How do you hold on to a surface that offers so few polar handles? This site on the bacterial transcription elongation factor GreA consisted largely of prolines and other nonpolar residues, with charges around the rim. A binder had to cover those rings and hydrocarbon side chains without stranding a charge against them.

Here was the target: MADENNPEAVLVTEEDFETMKKNLIELNARVPELSQELHRTRADGDFSENAPLHAAREEMSKLQSSIRDLEAQINNAVIQSNRNDGRSGLGSVITIRDANGNEREITLVSHVEANPPTHISIESPMGEALFNRASGELAKFDAPKGEIALQILNIKN

And here was the starting design, a helical minibinder of 90 residues: SSRLKELKKLLKMLEKGDEEAEKLGEAIAFNISIYNRELWRMYKRHFEKIKKKFKEEGKEDEVSEDELILLSLKEMLKEYIEKLEEEEKQ

Backbone model:
Amino acid sequence: MADENNPEAVLVTEEDFETMKKNLIELNARVPELSQELHRTRADGDFSENAPLHAAREEMSKLQSSIRDLEAQINNAVIQSNRNDGRSGLGSVITIRDANGNEREITLVSHVEANPPTHISIESPMGEALFNRASGELAKFDAPKGEIALQILNIKN
Amino acid sequence: SSRLKELKKLLKMLEKGDEEAEKLGEAIAFNISIYNRELWRMYKRHFEKIKKKFKEEGKEDEVSEDELILLSLKEMLKEYIEKLEEEEKQ
């Protein structure tokens, strides 16, 4: 089931995403330290009532759960545009017009969230051509029967 | 996997080389040109190689644009299938 891995997942800024990655590194760094604590408390010798050992086990369980949760959030993150300069970026909603005069609205997204024809990956040829553009610019990319040109009419950030 | 089976089925359909295969090939190549950079790059590499070969052999006028597209897509699919099969090994 993909419901937990789809649009209801985490919509984040680039800053939030970097913070999530940093936090995951920090949580992972605690695993060796806590594992070492578990070894030390088991060597105390009195096994019938060992509150430090139970506390360490509980903490390790919470840590591992936090790691799994954060990994899932990172894997499902969709980075939104946070541009303030009027140019297109991740998460921008762009109104384009093709050579025939047909107008449509598309959203620039990460590869994971791509769902053509409306949600276009910034890593695709079309998305790459539309990335970091201003209203009024002409975006061009190669297609099998020649170059396609799209007029950018409006950008919503 | 299911994806690998579908790609092999697609390649088999395109290998027929008939008018329907040419139309399907153009539609697929157009789709990847818009939506899939990795496949588009792979396709373009094959397209340029095949086009150059026809030109060097003096046969540029003997191949249609739709035939060139179909040939290029078939070579791209063969390469992509091989890549996926290698990734699934051991």

Every structure and outcome you will hear about was computed, and none was tested at the bench. Each candidate was built on the best design so far, the incumbent, and judged against it.

We begin with S33Y, which rendered the binder less sticky toward the target in the prediction. The small serine, on the binder's second helix, had rested against the target's A143. With tyrosine, the complex could not be modelled reliably, perhaps because the ring had no room.

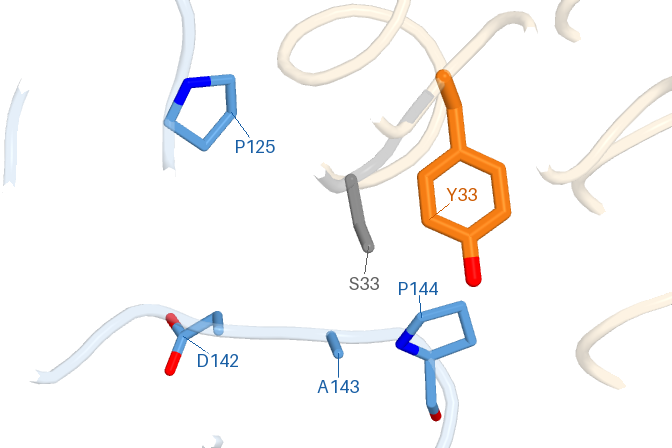
S33Y laid onto the earlier pose near target P125, A143 and P144, with the old side chain gray, the new one orange and the target blue. In every panel, a dashed line is a polar contact in that particular model; the text goes by what most predictions agree on, which may be fewer bonds.

For the I32F+E65Y variant, predicted affinity held steady. Binder I32 had only grazed target P125, and phenylalanine found no lasting partner. On the fourth helix, Y65 traded glutamate's contact with target K145 for a hydrogen bond to the P144 backbone. Binder Y43 gained contact with P144, while binder E26 and A29 lost their contacts. Gains and losses may have cancelled, and the incumbent stayed.

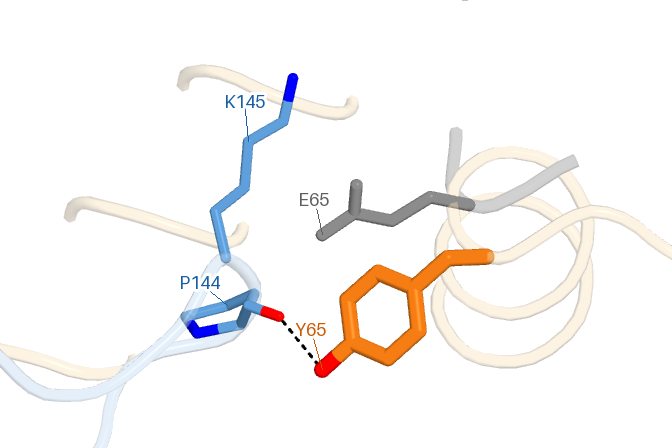
E65Y beside target P144 and K145.

Y43W+I69E is worth a look, because it impaired predicted binding. Binder Y43 had merely brushed target P144, whereas I69 had lain against both P144 and K145. No dependable pose emerged. A carboxylate would cover proline poorly, though the bulkier tryptophan could also have contributed.

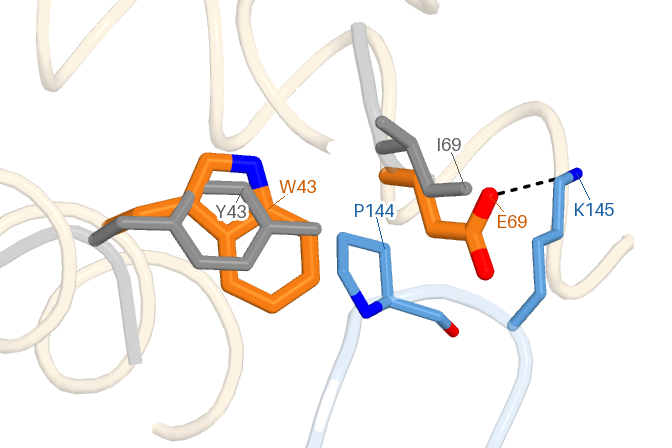
Y43W+I69E near target P144 and K145.

A29E+R37F made the modelled binder less sticky. Binder A29 had touched target P144, and R37, on the third helix, had lain along target E123 and P125 and formed a salt bridge with E128. The candidate put charge at a nonpolar contact and removed it from a polar one, and its placement became uncertain.

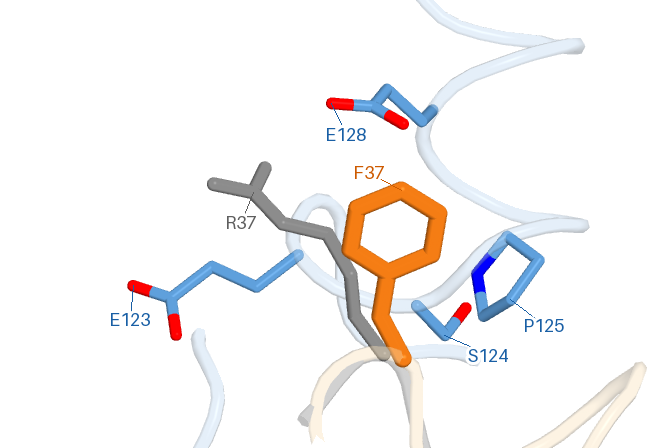
R37F laid onto the earlier pose near target E123, P125 and E128.

For E26N, computed affinity improved greatly. The glutamate, on the binder's second helix, had leaned on target K145. The shorter, neutral asparagine hardly reached it, and binder I34 lost a backbone hydrogen bond to target S124. These contacts did not explain the gain. E26N became the incumbent.

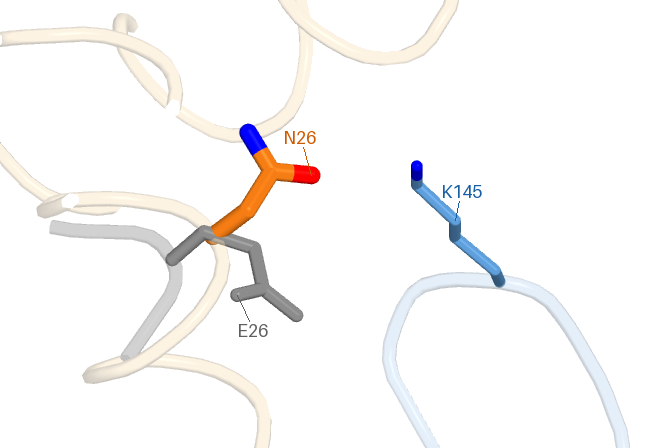
E26N beside target K145.

Then came R37K+W40S, which weakened predicted binding. Lysine kept the salt bridge to target E128 but lost arginine's hydrogen bond to the E123 backbone. Binder W40 had spread across target D142, A143 and P144, while serine only skimmed P125. Binder Y43 picked up P144, but probably could not replace so broad a ring.

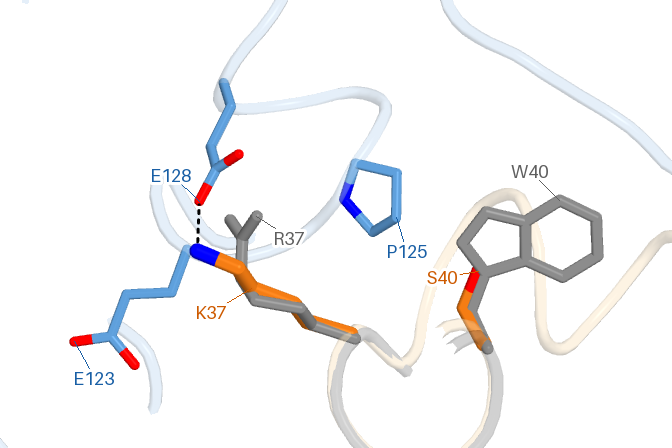
R37K+W40S near target E123, P125 and E128, with the old binder laid onto the new pose.

S33H+I34T left the binder far less sticky in the prediction, with no trustworthy pose. Binder I34 had nestled against target M126 and F141, with a backbone-to-backbone hydrogen bond to M126. Threonine offered less surface to cover them, and histidine may have crowded target A143, where the serine had sat.

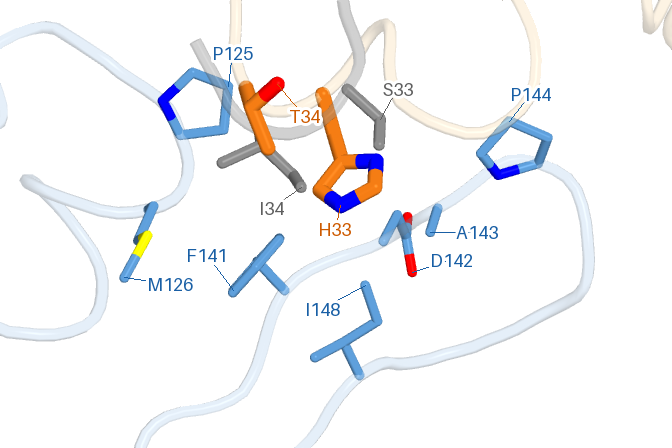
S33H+I34T laid onto the earlier pose near target M126, F141 and A143.

With A29V, expected affinity was essentially unchanged. Valine met target P144 just as alanine had, so the position seemed to accept a little more hydrocarbon without rewarding it. The incumbent kept its alanine.

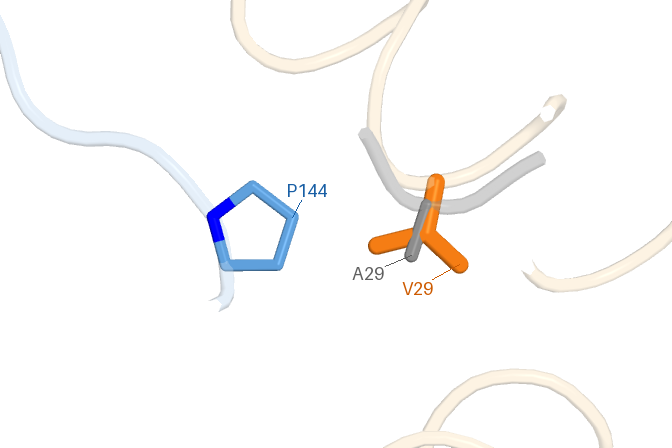
A29V beside target P144, with the old binder laid onto the new pose.

Consider E65Y+I69D, which severely impaired predicted binding and left the pose unresolved. Both original residues had contacted target K145, and I69 had also covered P144. Since Y65 had been tolerated in another pairing, suspicion fell on the aspartate, a charged group replacing nonpolar cover.

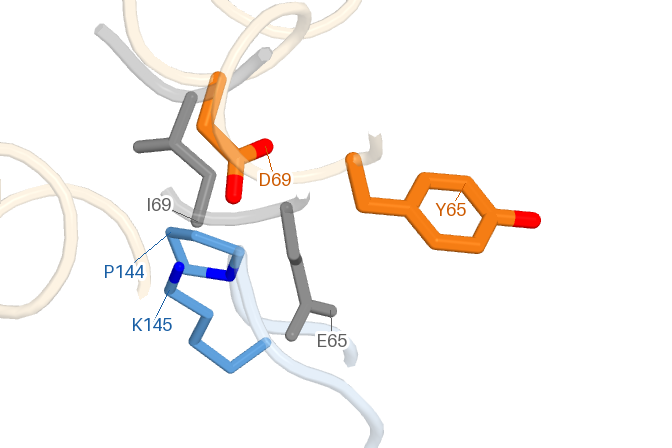
E65Y+I69D near target P144 and K145.

Y35T rendered the modelled binder much less sticky. This tyrosine, at the end of the second helix, had covered target P116, P117 and I120. Aromatic faces suit proline rings, and threonine was presumably too short to span that patch. No convincing pose remained.

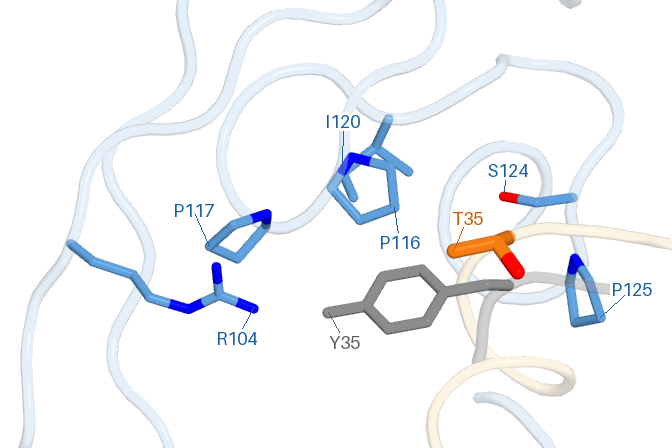
Y35T near target P116, P117 and I120.

For R37V+I69P, predicted affinity fell sharply, and the binder could not be placed with confidence. Valine could not reproduce arginine's bonds to target E123 and E128. Proline, besides replacing the isoleucine against target P144 and K145, may have distorted the binder's fourth helix.

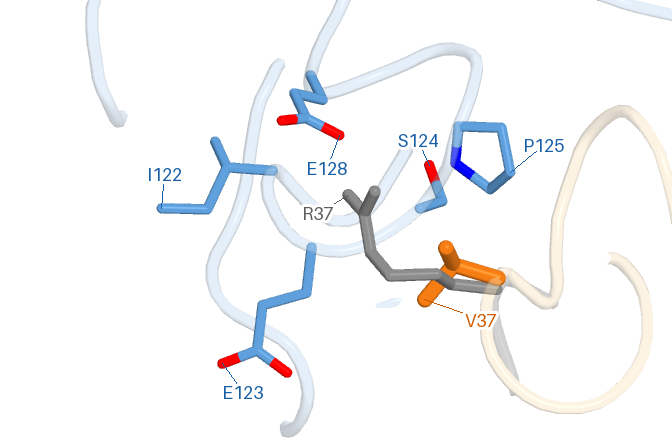
R37V laid onto the earlier pose near target E123, P125 and E128.

Y35R+R37E deserves a look, because it badly impaired computed binding. It swapped the ring over the target's P116 and P117 for a flexible, charged chain, and put an acid where arginine had paired with target E128. Either might account for the lack of a reliable pose.

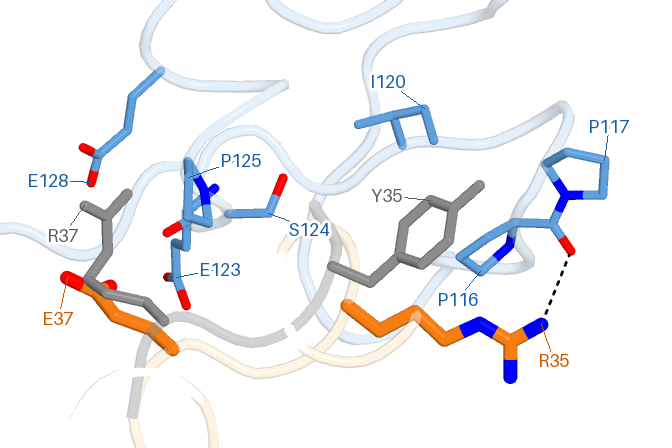
Y35R+R37E near target P116, P117, I120 and E128.

A29E+N36Q made the binder far less sticky in the model, its position again uncertain. Binder N36, in a loop, had only brushed target P125, while A29 had sat against P144. Glutamate at 29 had now appeared in two losing candidates, which suggested, without isolating it, a poor match to that proline.

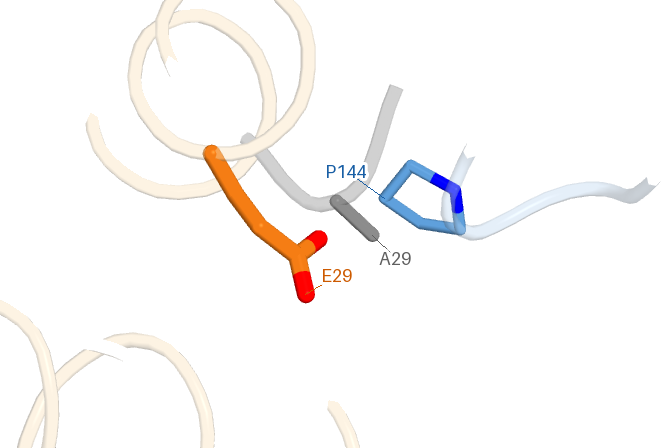
A29E beside target P144.

For the F30D variant, expected affinity declined steeply. The phenylalanine, on the binder's second helix, had lain against target A143 and I148. Aspartate would have to shed water there with no compensating partner, a likely reason that no credible pose was found.

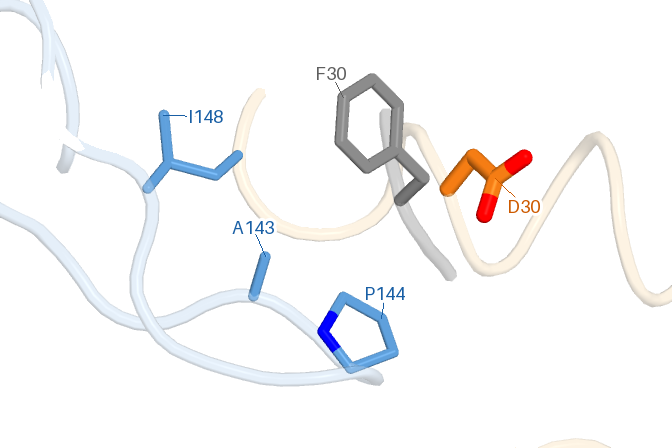
F30D laid onto the earlier pose near target A143, P144 and I148.

Now take D18G+R37G, which improved predicted binding. Binder position 18, in a loop, had no stable target contact before or after. G37 gave up arginine's salt bridge and hydrogen bond and only grazed target E123, S124 and P125, while binder N26 gained a hydrogen bond to target K145. The glycines may have let the binder settle differently, though neither could be credited alone. Evidently the arginine was dispensable here, and both mutations joined E26N in the incumbent.

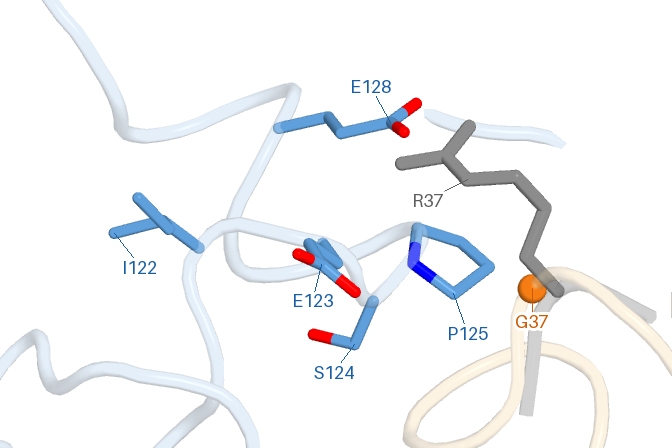
R37G near target E123, S124, P125 and E128.

F30M+I34H rendered the binder stickier in the prediction. F30 had been touching target I148, whereas the flexible, still nonpolar methionine lay against P144. Histidine kept isoleucine's contacts with target M126 and F141 and the backbone bond to M126, and the backbone bond to S124 returned. Binder Y35 also gained a hydrogen bond to target R104. A better seating of the second helix could explain the gain, and both mutations were carried forward.

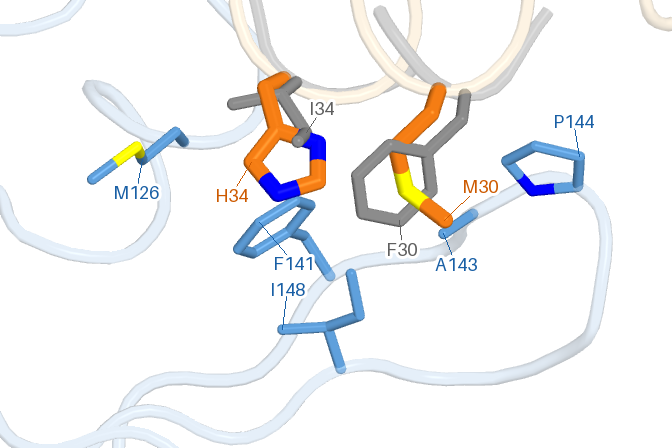
F30M+I34H near target M126, F141, P144 and I148.

For S33K+D66N, computed affinity dropped a long way, with no dependable pose. Lysine brought length and charge to the serine's spot against target A143, and asparagine removed the charge behind binder D66's salt bridge to target K145. Either could have been responsible.

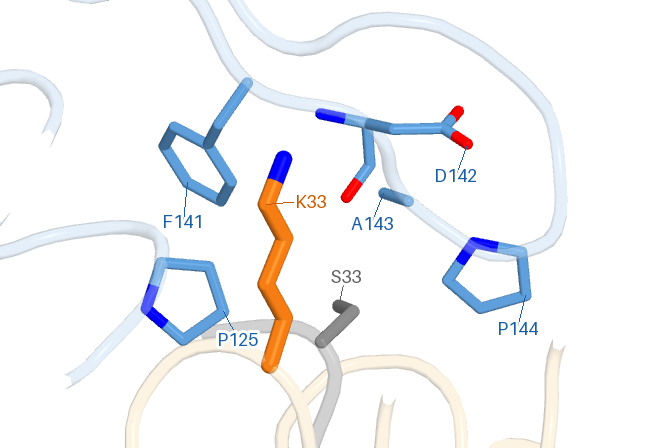
S33K laid onto the earlier pose near target D142, A143 and P144.

The best design overall therefore carried D18G+E26N+F30M+I34H+R37G. It was predicted to bind far better than the start, through a confidently modelled interface that also included a salt bridge from binder K44 to target D142.

Its sequence was: SSRLKELKKLLKMLEKGGEEAEKLGNAIAMNISHYNGELWRMYKRHFEKIKKKFKEEGKEDEVSEDELILLSLKEMLKEYIEKLEEEEKQ

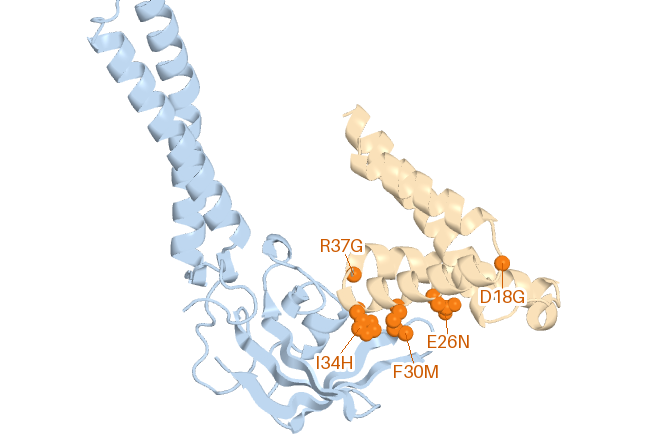
The final complex, with the target pale blue, the binder pale orange and side chains that differ from the start as orange spheres.

So what did this target want? The predictions favored broad rings over its prolines: binder Y35 on target P116, P117 and I120, and W40 across P125 and D142 to P144. They favored nonpolar side chains at binder positions 29, 30 and 69, around target P144, and a small serine at 33, against A143. At binder 34, isoleucine or histidine covered target M126 and F141 while the backbone supplied hydrogen bonds. Near target K145, they preferred neutral asparagine to glutamate at binder 26, with the D66 salt bridge retained, and position 37 could do without its arginine.

What the predictions disfavored was bulk at binder 33, a small replacement for the ring at 35 or 40, and acids at 29, 30 or 69. Of those warnings, only the ones at 30, 33 and 35 rested on single mutations, so hold the others more loosely.